The starting design was an antibody Fv that sat against a largely helical patch of a helix-hairpin-helix DNA-binding motif class 1 domain-containing protein from Colwelliaceae. All structures and changes in binding described here were computed, not measured.

Target sequence: MKILQPSLLAFALALTPALTTAYANETAAENKQSVEMRVNLNKASATQLSSLKGIGMKKAAAIIEYRDSYGPFKSVAELTNVKGIGEKFLAKNKEYLTL

Starting design: VH: QVQLVESGGGVVRPGRSLRLSCAASGFTFSNYRDNWVRQAPGKGLEWVAYIQKIGAREYYRDSVKGRFTISRDDSKNTLYLQMNSLRTEDTAVYYCARSEEPDPDTDYPHFNIDVWGLGTTVTVSS VL: DIVMTQSPLSLSVTPGEPASISCRSSQSLVIFFGVNKLDWYLQKPGHSPQLLIYLASTRDSGVPDRFSGSGSGTEYTLKISRVEAEDVGVYYCMQNRGYLLTFGQGTKLEIK

Predicted starting complex, target first:
């Protein structure tokens, strides 16, 4: 009389965890991407600042020099004190910036 | 012609207050970044605070933050340092000092301290 | 805070001989224009400090050309080509790369 086939249970259990893990990893990666919408003016690196449209490495460096020499930004509008950054840039990008 | 003169130093016990003054002649404080720098007996120079030209923003070394207040009276062309909750480690000669502060849109920002006062002595002892 | 470290802390120089003072920062003092935010000050005995050199290499007005500054990044040097008796005092480097200023501990120059 065939009582048990442990090998069949082992195969079923082994396949199920792998598929669940792959699905969870893909969902976590998508959530990470959606959280990175705003750039912190007082903490961002030059690389992070240069991810904004219209900011190259020169403007990113100018933003960092301003905050290092004159202290942290008190408002997003203060960006217009930085050379090469005017009201047009601020109007286009203010929703992507935070303090 | 350009001159800074400090006053208000003295001998006080720990926990007391003093107010230092610095009178400027030959220039206007509000056109500059205005500093207090101190020197404990036999020790080196230590920056204490400044009030910057742009926005009149105040910055302090960590050890005095919350106890000391820098201020400027433009009508008297005078810089002040209010020192509360004084400690023995605050014992020093205090210098008033002027720094350049170029407009932020310059390519070569320099903040050198180009004019120093004679100093006023603060002694905090029991 | 940007820590400034001077070397040596004391030196004794024969008149007419050169002197060299080193200043090292815990972070780079260079901004994106290639400018070094490092100043040198001299405090003569019994006097207030005075500016010697700013932006690492620019002499202040009236400073003799025997004083020169050099360096970049985290390492800076003040040189005196021929020491004179009037050069006695304590030399300080100071960084203004950050908005919170820091001095080196000072280098005392004496005449042998």
């Amino acid at each position: 009389m065939k009582i048990l086939q442990p090998s069949l249970l082992a195969f079923a259990l082994a396949l199920t965890p792998a598929l669940t893990t792959a699905y969870a990893n893909e969902t976590a990666a998508e959530n990470k991407q959606s959280v990175e919408m705003r750039v912190n003016l007082n903490k961002a690196s030059a690389t992070q600042l240069s991810s904004l449209k219209g900011i190259g490495m020169k403007k990113a460096a100018a933003i960092i020099e301003y905050r290092d020499s004159y202290g942290p930004f008190k408002s997003v509008a203060e960006l217009t004190n930085v050379k090469g950054i005017g009201e047009k840039f601020l109007a286009k990008n203010k929703e992507y910036l935070t303090l | 012609q350009v001159q800074l003169v400090e006053s208000g130093g003295g001998v006080v016990r720990p926990g007391r207050s003093l107010r230092l003054s610095c009178a400027a002649s030959g220039f206007t404080f509000s056109n500059y970044r205005d500093n207090w720098v101190r020197q404990a007996p036999g020790k080196g120079l230590e920056w204490v605070a400044y009030i910057q030209k742009i926005g009149a923003r105040e910055y302090y070394r960590d050890s005095v933050k919350g106890r000391f207040t820098i201020s400027r009276d433009d009508s008297k062309n005078t810089l002040y340092l209010q020192m509360n909750s004084l400690r023995t480690e605050d014992t020093a000669v205090y210098y008033c000092a002027r720094s350049e502060e170029p407009d932020p849109d310059t390519d070569y920002p320099h903040f050198n301290i180009d004019v120093w006062g004679l100093g006023t002595t603060v002694t905090v002892s029991s | 805070d940007i820590v400034m470290t001077q070397s040596p802390l004391s030196l004794s120089v024969t008149p007419g001989e050169p002197a060299s003072i080193s200043c090292r920062s815990s972070q780079s003092l260079v901004i994106f224009f290639g400018v070094n935010k490092l100043d040198w000050y001299l405090q003569k005995p019994g006097h207030s400090p005075q500016l010697l050199i700013y932006l690492a290499s620019t002499r202040d007005s009236g400073v003799p050309d025997r004083f020169s500054g050099s360096g970049s990044g985290t390492e800076y040097t003040l040189k005196i080509s021929r020491v004179e008796a009037e050069d006695v005092g304590v030399y300080y480097c100071m960084q203004n790369r950050g908005y919170l200023l820091t001095f080196g501990q000072g280098t005392k120059l004496e005449i042998k």

Numbering runs sequentially along each chain rather than by an antibody scheme. VL faced the target helix bearing A61, E65 and D68, meeting its acidic side chains with VL K37 and R97. VH gathered around target S69 and Y70 at the end of that helix and formed salt bridges to target E78 and K83.

The first design, VL R97S in CDR-L3, ranked far worse than the start. The arginine had formed salt bridges with target E65 and D68, whereas the serine variant could not be placed reliably on the target. A short, neutral side chain probably could not replace that charge pairing.

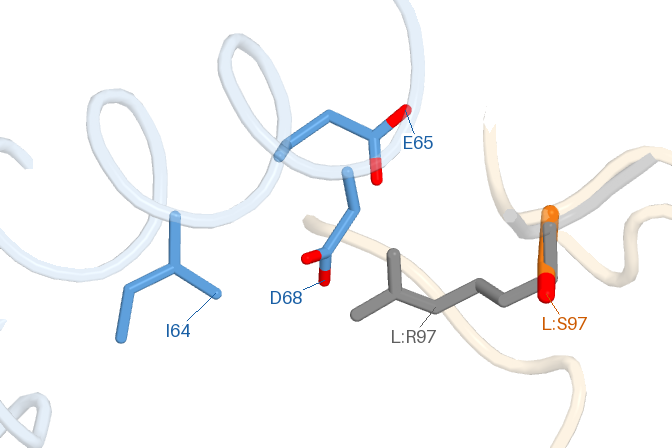
VL R97S is shown with the old side chain in gray, the new one in orange, and target I64, E65 and D68 in blue. These views use one predicted model apiece and draw its polar contacts as dashes; the text follows the consensus of the predictions, so the two can differ.

VL I31Y, in CDR-L1, also greatly reduced predicted binding. The isoleucine had rested against target E65. With tyrosine, no dependable binding arrangement emerged, perhaps because the ring needed more room than the helix allowed.

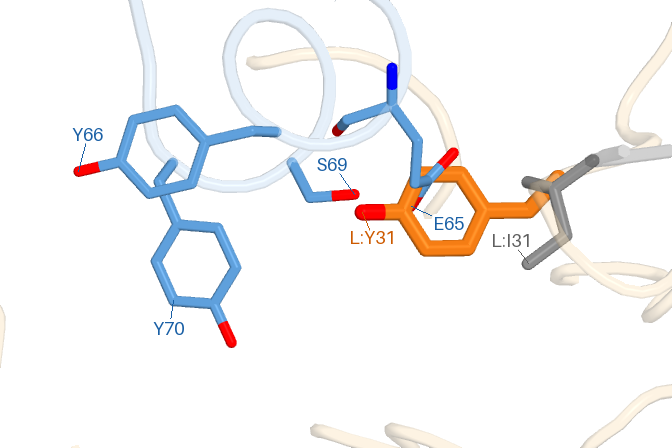
VL I31Y is shown with target E65, Y66, S69 and Y70.

VH R57W, in CDR-H2, gave a much poorer predicted binder than the start. The arginine had lain along target K74 and paired with target E78. Tryptophan is rigid and cannot form that salt bridge, which may explain why the modelled complex became uncertain.

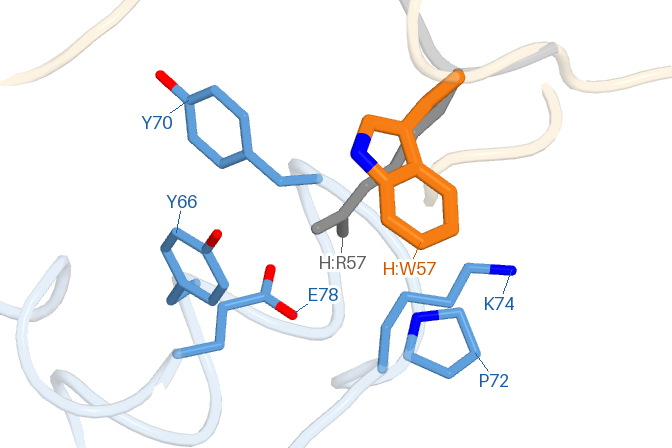
VH R57W is shown with target Y70, P72, K74 and E78.

VL I31S improved predicted binding and became the best design so far. Serine only grazed target E65, where isoleucine had packed, but the neighboring VL F32 and F33 gained contacts with target I64 and A61, respectively. VH R57 added a hydrogen bond to the backbone of target P72, while VH P102 and P104 lost their contacts with target Y70. The smaller residue may have let CDR-L1 settle against the helix.

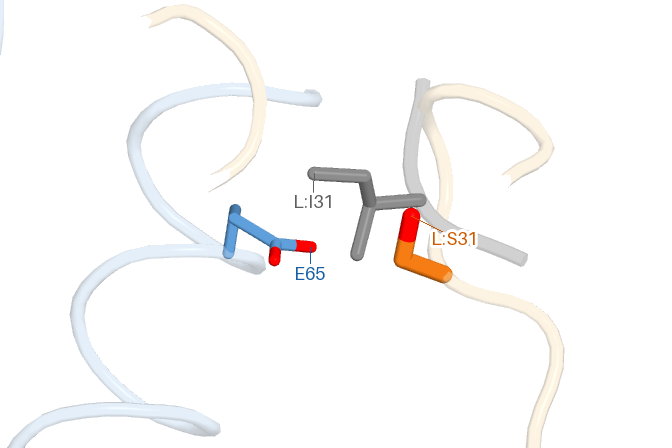
VL I31S is shown beside target E65.

Added to that design, VH Y50F ranked worse and was dropped. The CDR-H2 tyrosine had brushed target S69, and phenylalanine brushed both target S69 and Y70. VH I54 lost its packing against target Y70, although VH R57 and Y59 gained contacts. These mixed shifts did not clearly explain the cost of removing the hydroxyl.

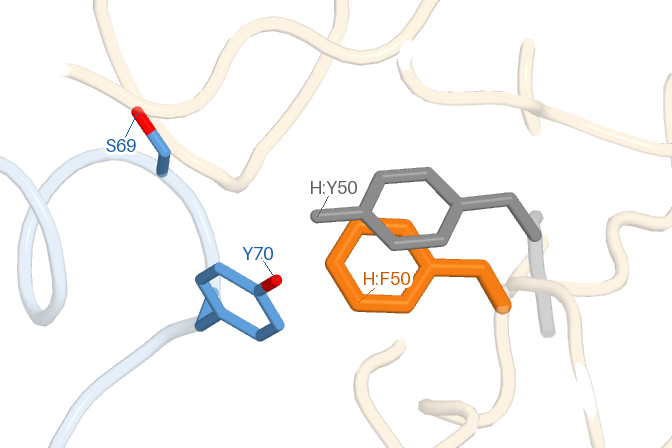
VH Y50F is shown with target S69 and Y70.

With VL S31W, predicted binding was sharply reduced relative to the best design so far. Serine's light contact with target E65 gave way to a complex with no trustworthy placement. Together with the tyrosine result, this suggested that the position had little space for bulk.

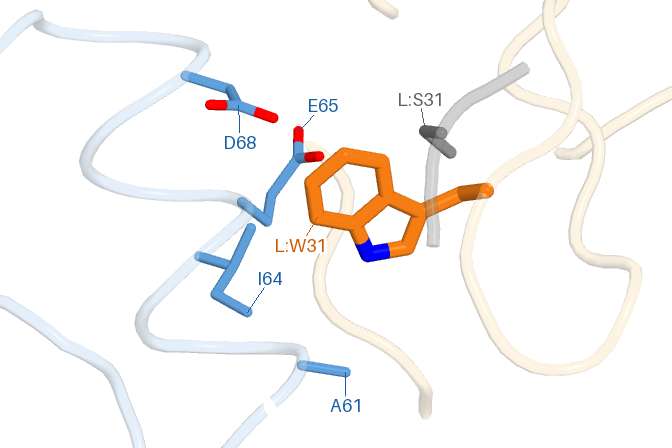
VL S31W is shown with target A61, I64, E65 and D68.

VL R97N likewise ranked far worse. In the best design so far, the arginine formed a salt bridge with target D68; with asparagine, the binding mode was unresolved. Neither neutral polar replacement had sufficed, pointing to a need for positive charge, reach or both.

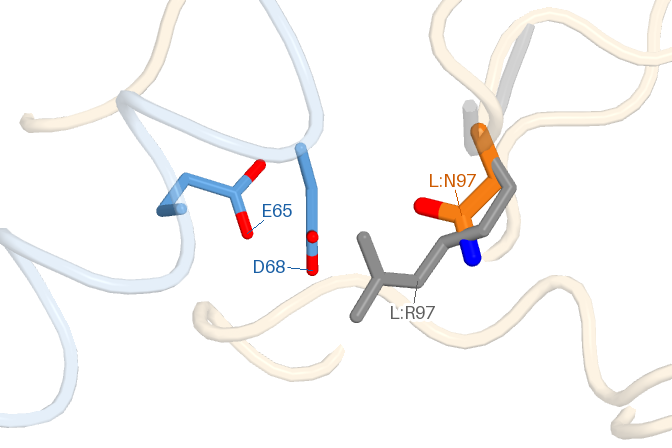
VL R97N is shown with target E65 and D68.

VH R33S, in CDR-H1, reduced predicted binding. Arginine had donated a hydrogen bond to the backbone of target S69, and serine, presumably too short, kept no consistent contact. Amid other rearrangements, VL K37 lost its salt bridge to target E65 while VL R97 gained one, and VL Y99 lost its backbone hydrogen bond to target D68.

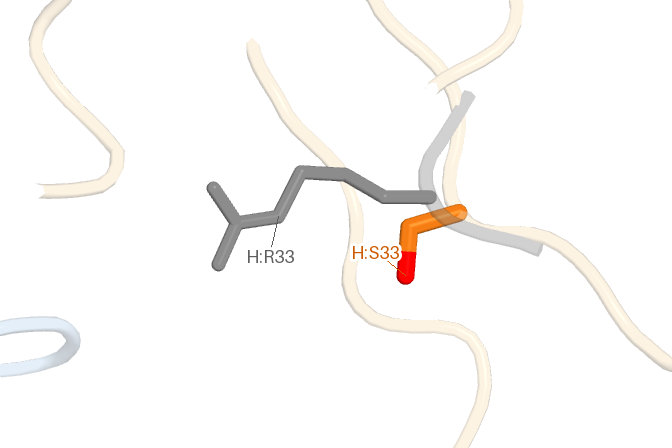
VH R33S is shown in close-up.

VL Y99L, in CDR-L3, left predicted binding essentially unchanged and was not kept. Tyrosine had covered target G71 and P72 and shared a backbone hydrogen bond with target D68. Leucine lacked that bond but lay against target S69, Y70 and G71, while CDR-H3 gained contacts. One set of interactions apparently offset the other.

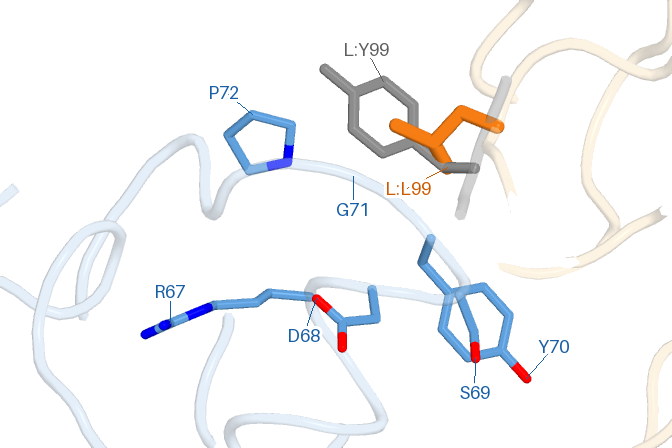
VL Y99L is shown with target residues R67 through P72.

The design carrying VH I54L was a poorer predicted binder. This CDR-H2 isoleucine had nestled against target Y66, Y70 and N81, whereas leucine made no lasting contact. Because the two are alike in size and hydrophobicity, the position of the branch probably mattered.

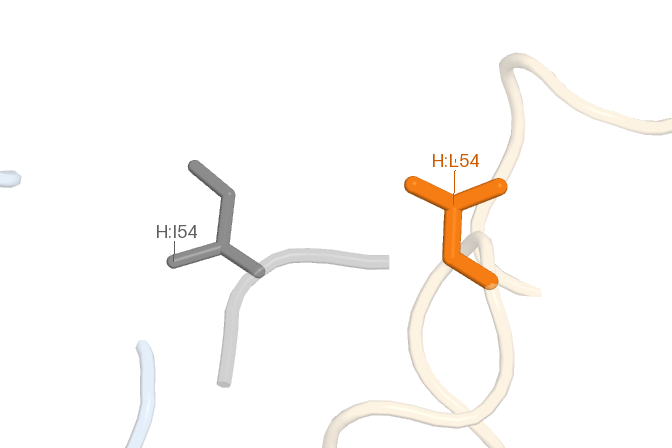
VH I54L is shown in close-up.

VL Y99N ranked far below the best design so far. Where tyrosine had packed over target G71 and P72, asparagine yielded no convincing bound structure. Since leucine had been tolerated, the position seemed to need a sizeable nonpolar surface, though not necessarily a ring.

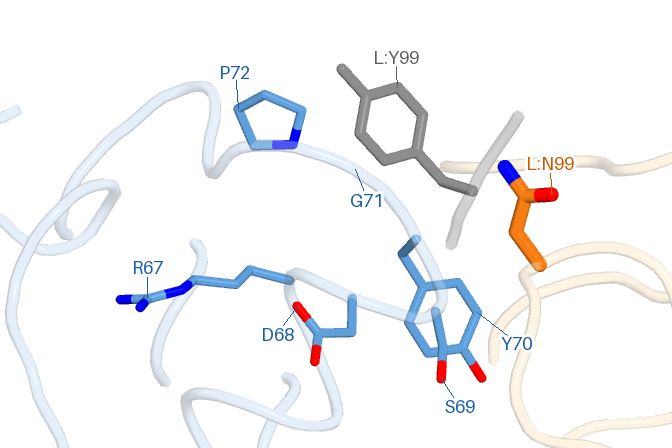
VL Y99N is shown with target residues R67 through P72.

VL F32A ranked better, making VL I31S/F32A the best design so far. Alanine retained the phenylalanine's contacts with target A61 and I64 and added one with target E65. A methyl group was apparently enough here, and may have let CDR-L1 fit the helix more closely.

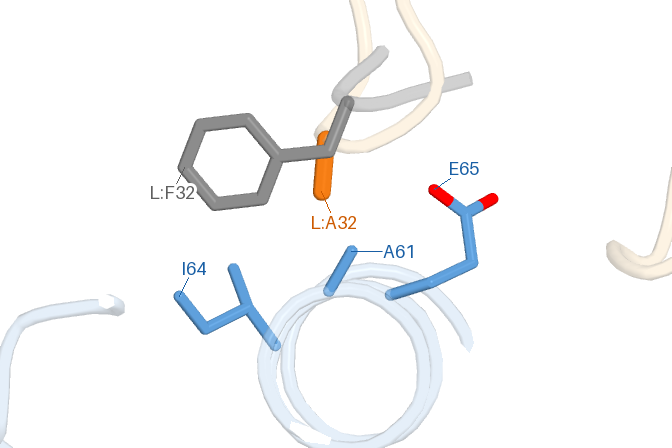
VL F32A is shown with target A61, I64 and E65.

On that background, VH P109I in CDR-H3 improved predicted binding again and was carried forward. Proline had touched only target E65. Isoleucine packed against target E65, Y66, S69 and Y70 and made a backbone hydrogen bond to that glutamate, although VL A32 lost its packing there. Replacing proline frees a backbone NH to donate a hydrogen bond, so both backbone and side chain plausibly contributed.

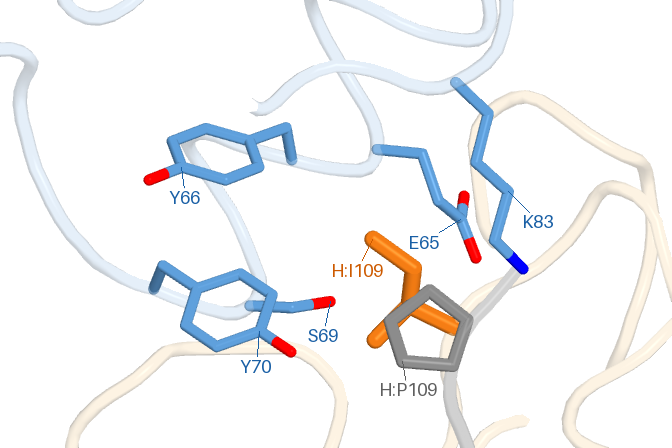
VH P109I is shown with target E65, Y66, S69, Y70 and K83.

VL G98Y ranked about level with the new best design so far and was set aside. The CDR-L3 glycine had scarcely reached target D68; tyrosine packed against it, and VL Y99 gained contact with target Y70. There was evidently room for a ring, but the extra contact brought no predicted advantage.

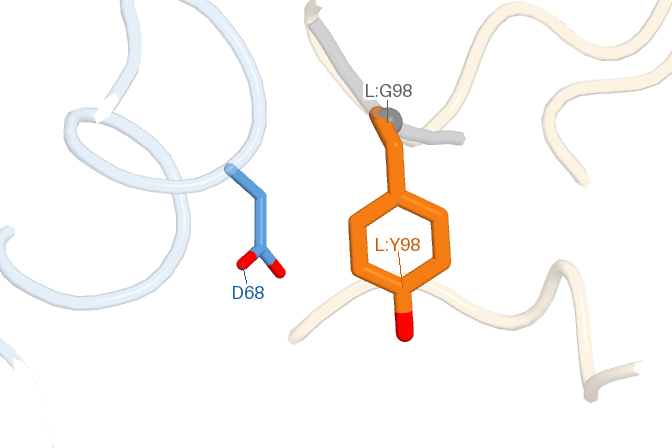
VL G98Y is shown beside target D68.

VH E101S, in CDR-H3, made no appreciable difference to predicted binding and was not retained. Glutamate had only skimmed target Y70, and serine had no stable target partner. VH A56 and R57 gained contacts while VH Y59 lost its packing on target Y70. The glutamate seemed to contribute little in this setting.

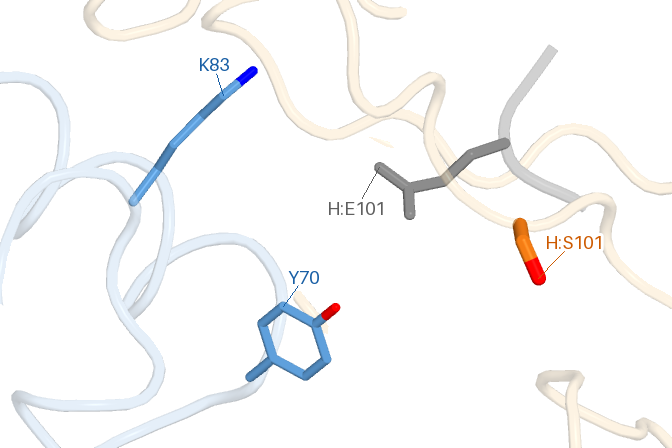
VH E101S is shown with target Y70 and K83.

The best design overall combined VL I31S/F32A with VH P109I. It ranked far better than the start, and its interface was modelled with confidence.

Final design: VH: QVQLVESGGGVVRPGRSLRLSCAASGFTFSNYRDNWVRQAPGKGLEWVAYIQKIGAREYYRDSVKGRFTISRDDSKNTLYLQMNSLRTEDTAVYYCARSEEPDPDTDYIHFNIDVWGLGTTVTVSS VL: DIVMTQSPLSLSVTPGEPASISCRSSQSLVSAFGVNKLDWYLQKPGHSPQLLIYLASTRDSGVPDRFSGSGSGTEYTLKISRVEAEDVGVYYCMQNRGYLLTFGQGTKLEIK

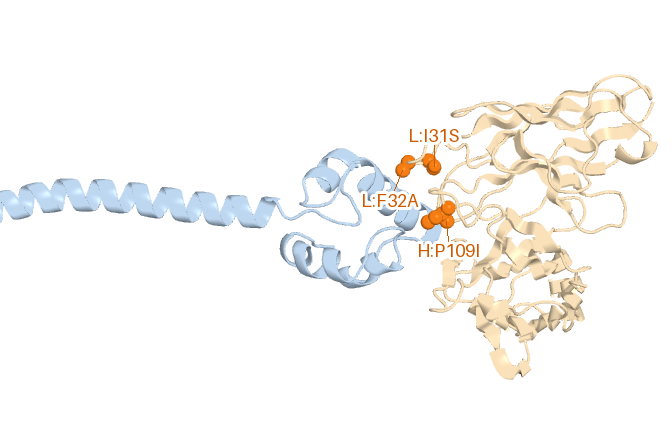
The whole final complex is shown with the target in pale blue, the binder in pale orange, and side chains that differ from the start as orange spheres.

Against this target, the predictions favored long, positively charged side chains facing the acidic residues: VL R97 at target D68 and VH R57 at target E78. VL K37 paired similarly with target E65, though it was never varied. They also favored small residues at VL 31 and 32, beside the helix, and an arginine at VH 33 to reach the backbone of target S69. Isoleucine was preferred to proline at VH 109, where it offered both packing around target Y66 and Y70 and a backbone hydrogen bond, and to leucine at VH 54. VL 99 accepted tyrosine or leucine over the end of the helix, while the substitutions at VL 98 and VH 101 mattered little. The predictions argued against removing the hydroxyl of VH Y50, and most strongly against large aromatics at VL 31, a small polar residue at VL 99, and giving up the arginine at VL 97 or VH 57.